The starting design is a 75-residue helical minibinder, set against a CHY-type domain-containing protein from the Candida/Lodderomyces clade.

Target sequence: MTNQIIAQEQRVGDNKLIIKGQLIDTHTRCSHYHTELDIIALKFKCCRDSIYYPCFQCHEELAGHKIEKLPVESEIKAIVCGKCWYEMTAKEYMESQLQCPSCHGHFNPKCSLHYNLYFEM

Starting binder: QSKKVLRYFRLAKKEYFKLLKNEGYSPEEAFYEALEIFHEESNMSPWEFYQFQKLMYKIMKIEEKKYKKKKKLNQ

Predicted structure:
Amino acid sequence: MTNQIIAQEQRVGDNKLIIKGQLIDTHTRCSHYHTELDIIALKFKCCRDSIYYPCFQCHEELAGHKIEKLPVESEIKAIVCGKCWYEMTAKEYMESQLQCPSCHGHFNPKCSLHYNLYFEM
Amino acid sequence: QSKKVLRYFRLAKKEYFKLLKNEGYSPEEAFYEALEIFHEESNMSPWEFYQFQKLMYKIMKIEEKKYKKKKKLNQ
């Protein structure tokens, strides 16, 4: 692994998403979290609206600024599915029953141990 | 808060303070250890676990503030 920044552009309809991280595949798996179920990326309040990171540590390594987190009740999309690129709010994600509402891909239940790293508490 | 979330919160708070006071954990270490235990041992949904974690986080932040103040005075 190098410490080079890897950015993936993903076209979703008329929009582009940028996934920034130490990516090991095209489905938001990174060097830190890469089980079959690690298929989300996160948007942080401190970053541009189109940029998602696979995990908190990818943000801390690559962003170069102090993290600012989105509140859980925000209407801003905070989570994107790494299989189908469906965007959802933090609340929609937590209410998703561990499956993407669009493609039904299974999410990692252990991500809930890190909510305070992803979202404003 | 659901009765389920509050029931697990009461149990987790007891475990948290046991870790903090009897087993030498820092406030943050006790917080994550309690979360890990109850993630494994409860059947809370992600939304329920968020509500549970929010309650535990408040406790942790109060104790973290006390811990940092105490450390500063002992330097």

All structures and outcomes here are computed predictions, plausible but unverified by measurement.

The binder sits on the target through its second and third helices. From helix 2, Tyr32 and His39 meet the target's helical stretch from Pro109 to Asn116. From helix 3, Pro46, Trp47, Phe49, Tyr50, Gln53 and Tyr57 cover part of that stretch and a largely nonpolar surface including the target's Val72, Met94, Leu98 and Met121. Every swap is in the binder, and each mutant is compared with the parent sequence, the best design so far.

## Mutant 1: L35F and Q53H

Leu35 grazes the target's Leu113, while Gln53 hydrogen-bonds to the backbone of Ser112 and Asn116 and rests against Tyr115 and Met121. The predicted effect of L35F with Q53H is that binding gets much weaker. No reliable pose emerges. Histidine may be unable to reproduce glutamine's bonds, but either swap could be responsible.

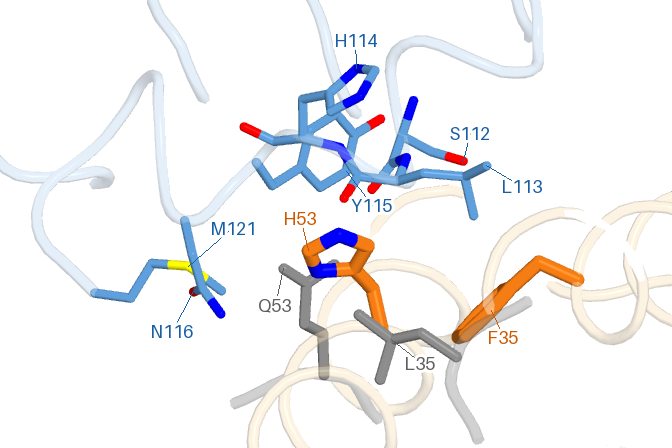
Q53H and L35F near the target's Ser112, Leu113 and Asn116, with old side chains gray, new ones orange and target residues blue. Only one of the repeated predictions is pictured each time, with dashes for its possible hydrogen bonds; the text goes by what most predictions agree on, which may be fewer bonds.

## Mutant 2: H39L and S45T

His39 contacts the target's Pro109, Lys110 and Leu113, hydrogen-bonding to Ser112 and the Pro109 backbone. Ser45, in a loop, has no lasting contact. H39L with S45T is predicted to render the binder more potent, and this becomes the parent sequence. Leu39 lies against Lys110 and Leu113, while Thr45 stays clear. Tyr50 gains a hydrogen bond to the target's Glu120 backbone, and Gln53 another to Asn116. Leucine plausibly suits its greasy neighbor Leu113, though neither swap is isolated.

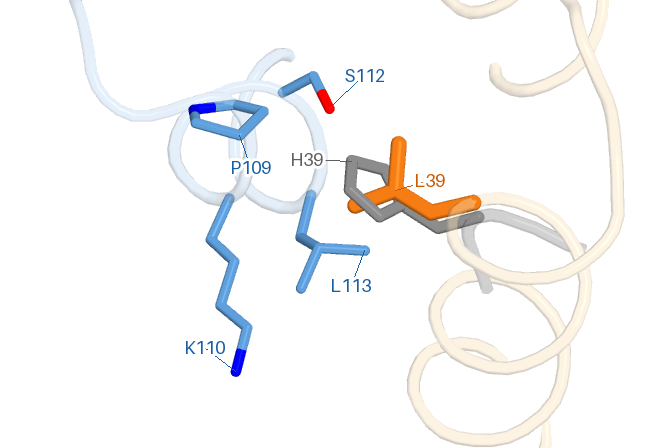
H39L beside the target's Pro109, Lys110, Ser112 and Leu113.

## Mutant 3: L39I and F49M

Leu39 touches the target's Lys110 and Leu113, and Phe49 covers Ser112 and Leu113. Adding L39I and F49M is expected to make binding far weaker. Ile39 shifts to Ser112 and Leu113, Met49 shifts to Ser112 and Tyr115, and Gln53 loses its added bond. Both shape changes could loosen the fit.

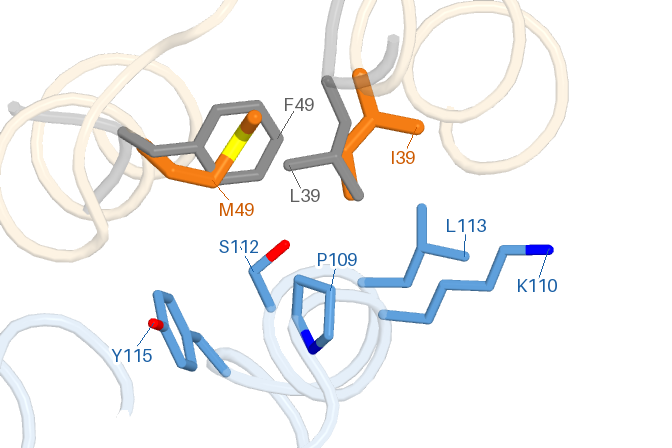
L39I and F49M with the target's Lys110, Ser112, Leu113 and Tyr115.

## Mutant 4: L39W and P46V

Leu39 changes along with Pro46, which rests on the target's Met94 and Leu98. Carrying L39W and P46V, the binder is expected to bind far worse than the parent sequence. Trp39 reaches Pro109 and the binder's Glu36 forms a salt bridge with Lys110, but Val46 loses Leu98. The added Tyr50 and Gln53 bonds also vanish, suggesting that helix 3 is unsettled.

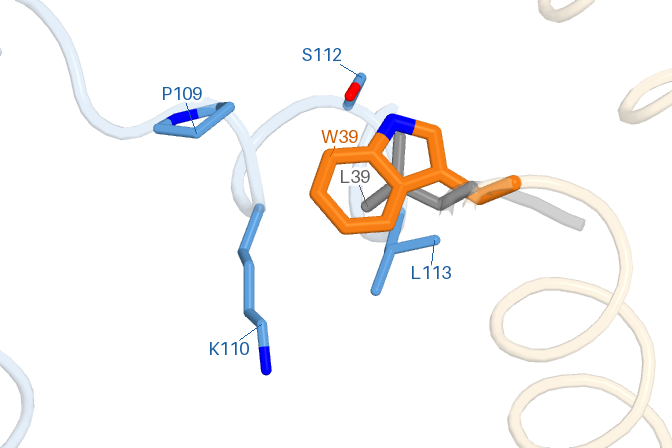
L39W beside the target's Pro109, Lys110 and Leu113.

## Mutant 5: Y32S and L39Y

Tyr32 hydrogen-bonds to the target's Asn116, and Leu39 sits by Lys110 and Leu113. If Y32S and L39Y are introduced, the predicted verdict is impairment. Ser32 seems too short to reach the target. Tyr39 adds Pro109, yet the same Tyr50 and Gln53 bonds disappear.

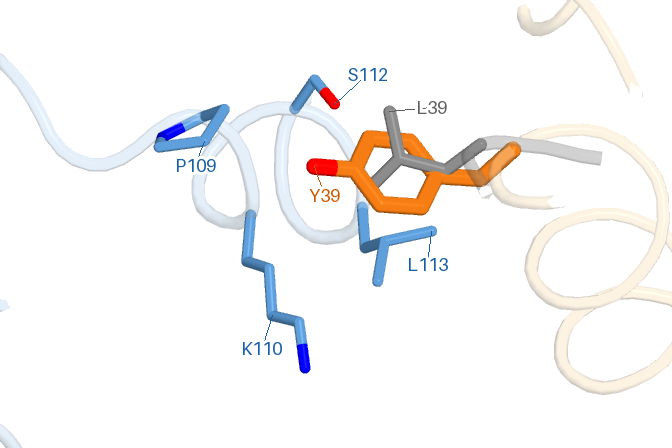
L39Y beside the target's Pro109, Lys110 and Leu113.

## Mutant 6: F49M

Phe49, lying over the target's Ser112 and Leu113, now changes alone. The computed effect of F49M is that binding gets much weaker. Met49 keeps only Ser112, and the added Tyr50 and Gln53 bonds are lost. A flexible chain apparently cannot replace the broad, rigid ring. This swap could by itself explain mutant 3.

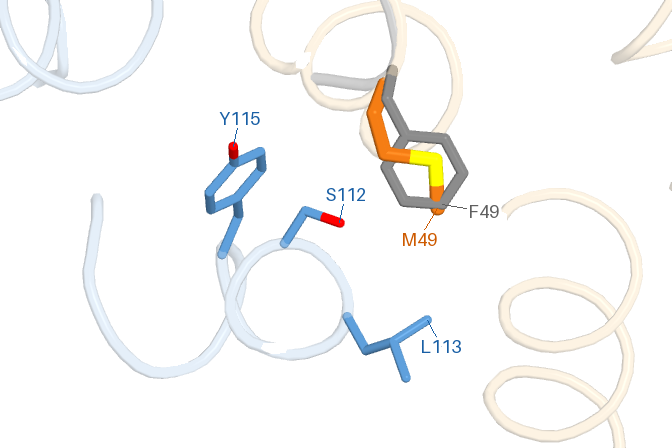
F49M with the target's Ser112, Leu113 and Tyr115.

## Mutant 7: P46Q

Pro46 touches the target's Met94 and Leu98, and its side chain cannot hydrogen-bond. P46Q is predicted to render the binder more potent, giving a new parent sequence. Gln46 keeps both contacts and bonds to Ser96 and the backbone of Tyr93, Gln97 and Leu98. The binder's Trp47 gains a backbone-to-backbone bond with Met94. This site seems to reward a carbon stem with a polar tip.

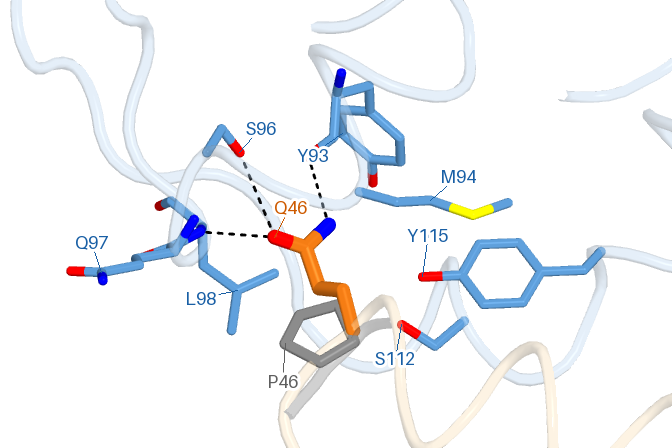
P46Q among the target's Tyr93, Met94, Ser96, Gln97 and Leu98.

## Mutant 8: Q46Y

Gln46 holds that network of bonds around the target's Met94 and Leu98. Adding Q46Y is expected to make binding weaker. Tyr46 touches Met94, Leu98 and Ser112, but the network and the Trp47 backbone bond are gone. The stiff ring probably cannot place its hydroxyl usefully.

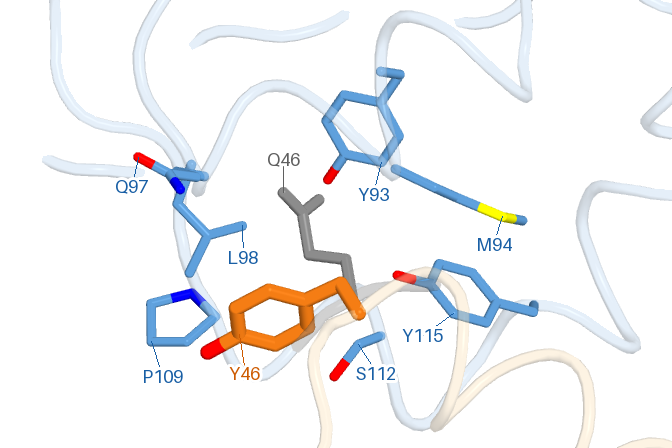
Q46Y near the target's Met94, Leu98 and Ser112.

## Mutant 9: K54D

Lys54, on helix 3, leans on the target's Met121. Carrying K54D, the binder is modelled as binding worse than the parent sequence. Asp54 scarcely reaches Met121, and Trp47 loses its backbone bond. Lysine's long carbon chain probably provides packing that a short acid cannot.

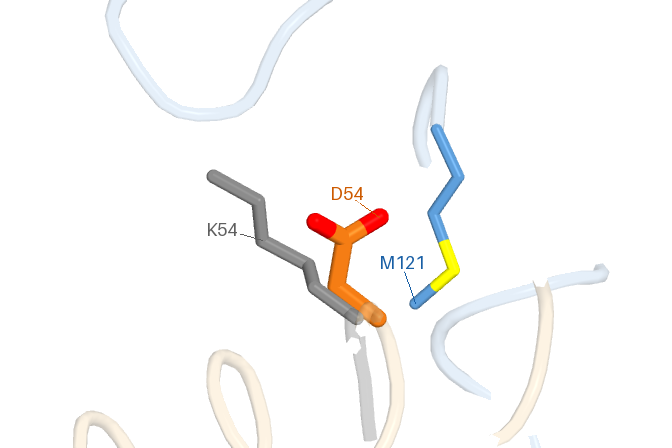
K54D beside the target's Met121.

## Mutant 10: L35V

Leu35 only brushes the target's Leu113. If L35V is introduced, the expected result is impaired binding. Val35 brushes it too, while Gln46 trades its bonds with Tyr93, Ser96 and Gln97 for one with Tyr115. The local contacts do not explain the loss, though valine is generally less comfortable in helices.

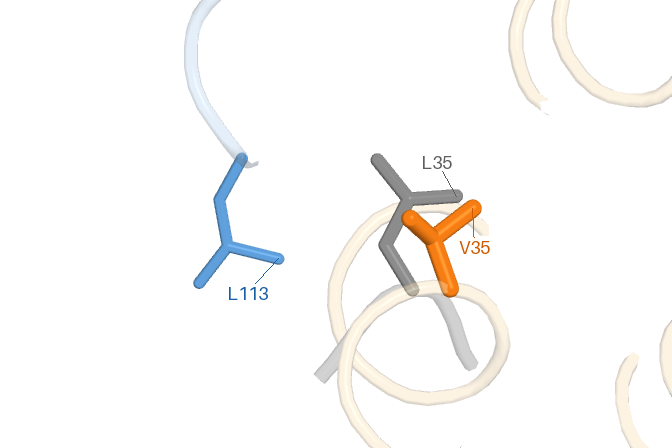
L35V near the target's Leu113.

## Mutant 11: F31L and E36F

Phe31 rests on the target's Asn116, and Glu36 skims Lys110 and Leu113. The predicted effect of F31L with E36F is that binding gets far weaker. Leu31 loses contact, Phe36 still only skims, and Gln46 makes the same trade as in mutant 10. Losing the ring or the negative charge near Lys110 could each matter.

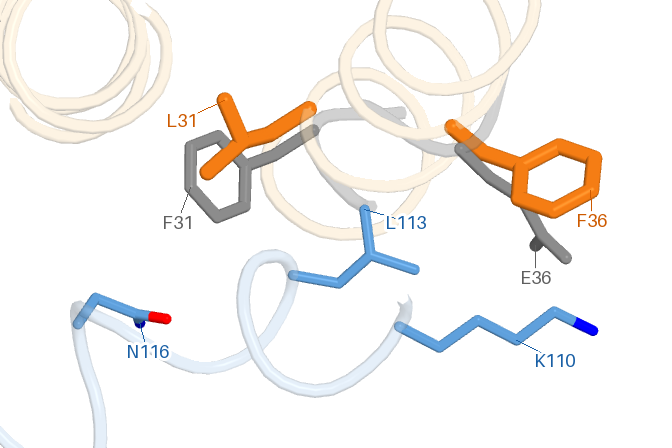
E36F and F31L with the target's Lys110, Leu113 and Asn116.

## Mutant 12: F31Y and L39F

Phe31 meets the target's Asn116, and Leu39 meets Lys110 and Leu113. F31Y with L39F is predicted to render the binder less potent. Tyr31 hardly touches Asn116, while Phe39 adds Pro109. Tyr50 and Gln53 each lose a bond to the target's backbone, so the extra bulk may displace helix 3.

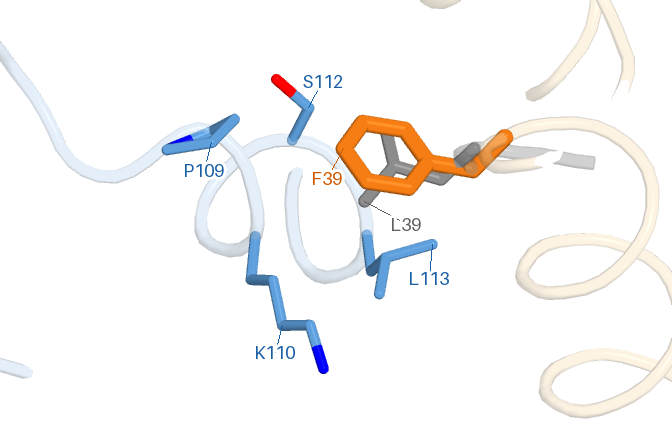
L39F beside the target's Pro109, Lys110 and Leu113.

## Mutant 13: E36A and Y50G

Glu36 lightly touches the target's Lys110 and Leu113. Tyr50 spans Val72, Met94, Tyr115 and Met121 and bonds to the Glu120 backbone. Adding E36A and Y50G is expected to make binding much weaker. The model finds no convincing placement. Glycine removes a central ring and tends to destabilize helices, making it the likelier cause, though E36A may contribute.

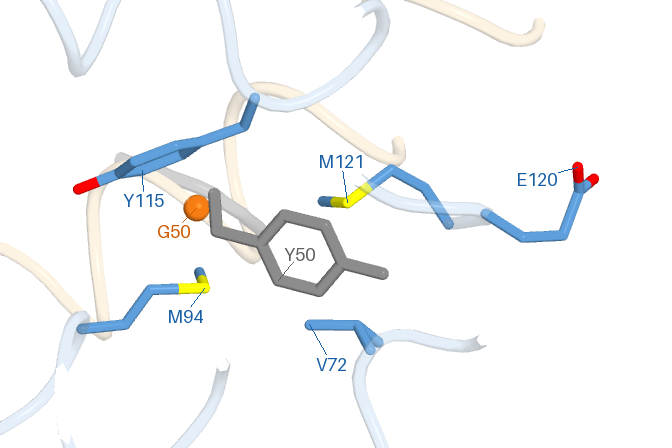
Y50G with the target's Val72, Met94, Tyr115, Glu120 and Met121.

## Mutant 14: F31Y and L39S

Phe31, against the target's Asn116, again changes with Leu39, against Lys110 and Leu113. Carrying F31Y and L39S, the binder is expected to bind far worse than the parent sequence. Both new residues make only glancing contact, and Tyr50 and Gln53 lose the same bonds as in mutant 12. The larger drop here suggests that serine is too small or polar for this spot.

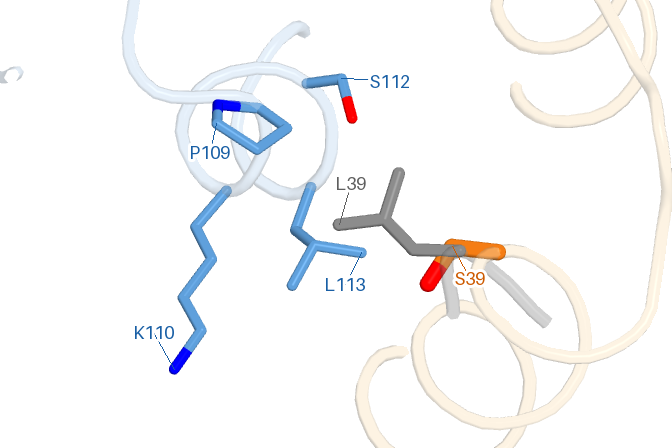
L39S near the target's Lys110 and Leu113.

## Mutant 15: Y32H and Q46Y

Tyr32 bonds to the target's Asn116, and Gln46 bonds around Tyr93 to Leu98. If Y32H and Q46Y are introduced, the predicted verdict is severe impairment. His32 merely grazes Leu113, and Tyr46 touches only Leu98 and Ser112. Q46Y alone costs less, so losing Tyr32 probably adds harm.

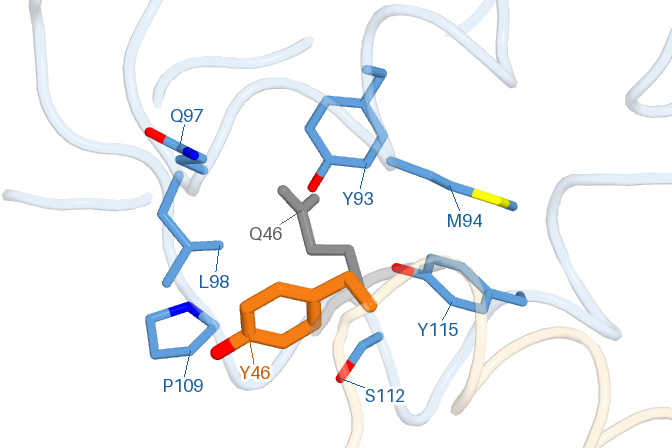
Q46Y near the target's Met94, Leu98 and Ser112.

## Mutant 16: L39T and Q46F

Leu39 lies against the target's Lys110 and Leu113, and Gln46 both packs and bonds at Leu98. The modelled effect of L39T with Q46F is that binding gets much weaker. No dependable pose is found. Threonine offers less nonpolar surface and phenylalanine has no polar tip, so both may hurt.

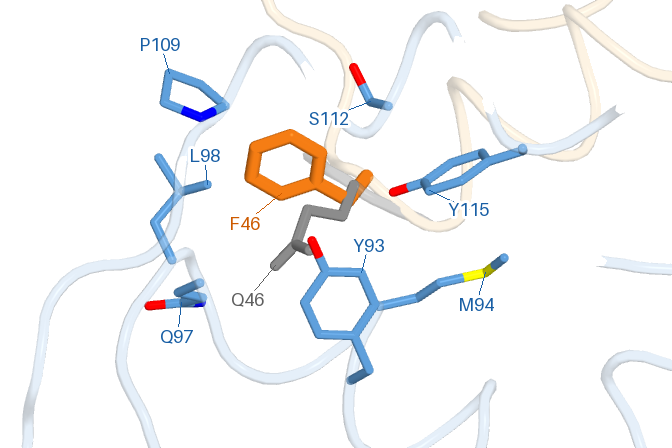
Q46F with the target's Tyr93, Met94, Gln97 and Leu98.

## Mutant 17: W47E

Trp47 covers the target's Val72 and Met94 and shares a backbone bond with Met94. W47E is predicted to render the binder far less potent. Glu47 forms a salt bridge with Lys91 but sits near the like-charged Glu95. The ion pair apparently cannot repay that repulsion and the lost hydrophobic cover.

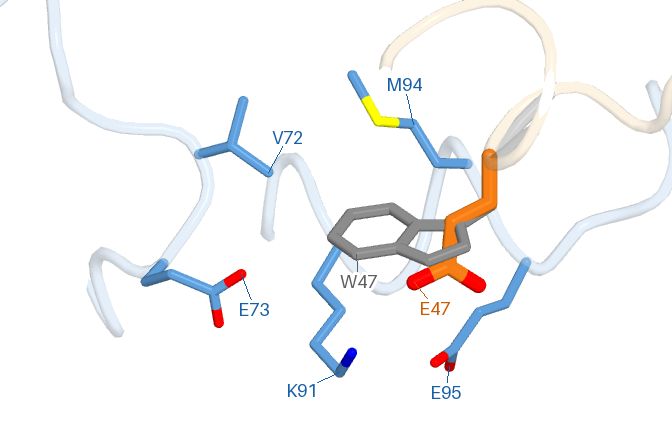
W47E among the target's Val72, Lys91, Met94 and Glu95.

## Mutant 18: E40D and Q46E

Glu40 has no persistent target contact, while Gln46 bonds to the target's Tyr93, Ser96, Gln97 and Leu98. Adding E40D and Q46E is expected to make binding tighter, and this becomes the parent sequence. Asp40 stays clear. Glu46 still rests on Met94 and Leu98 but bonds to Ser112 and Tyr115 instead, and the Trp47 backbone bond lapses. A carboxylate plausibly suits those two hydroxyl donors, though E40D may share the credit.

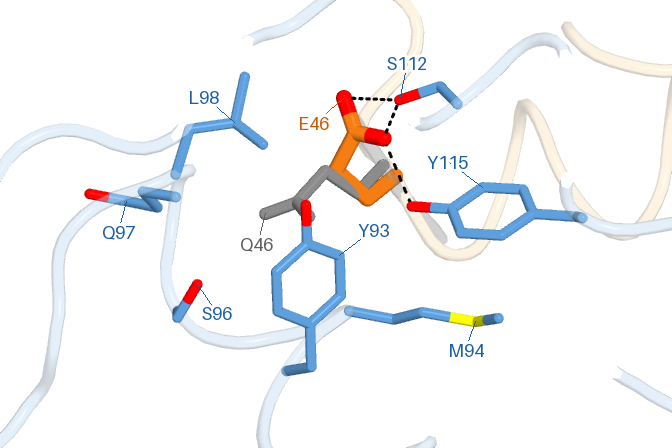
Q46E with the target's Met94, Leu98, Ser112 and Tyr115.

## What the target wants

Mutant 18 is the best design overall, with a confidently modelled interface and much better predicted binding than the start. It carries H39L, E40D, S45T and P46E.

Final binder: QSKKVLRYFRLAKKEYFKLLKNEGYSPEEAFYEALEIFLDESNMTEWEFYQFQKLMYKIMKIEEKKYKKKKKLNQ

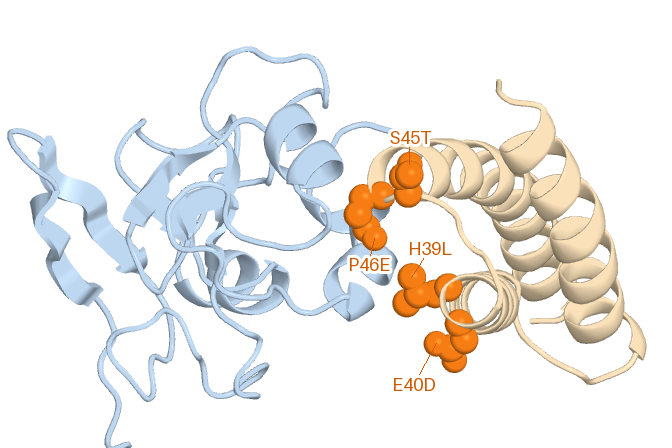
The final complex, with the target pale blue, the binder pale orange and side chains that differ from the start as orange spheres.

The predictions favor an aromatic core on helix 3: Trp47 and Tyr50 over the target's Val72 and Met94, and Phe49 over Ser112, Leu113 and Tyr115. Binder position 46 does best with a flexible, polar-tipped side chain, glutamine or glutamate, that both packs and hydrogen-bonds. Gln53 supplies bonds to the target's Ser112 and Asn116, while Lys54 and Tyr57 cover Met121.

On helix 2, the predictions favor leucine at 35 and 39, with Phe31 and Tyr32 at the target's Asn116 and Glu36 opposite Lys110, although most of this evidence comes from paired swaps. They argue against rings at 46, shortening the side chain at 54, replacing the core aromatics, and placing an acid at 47 beside the target's Glu95.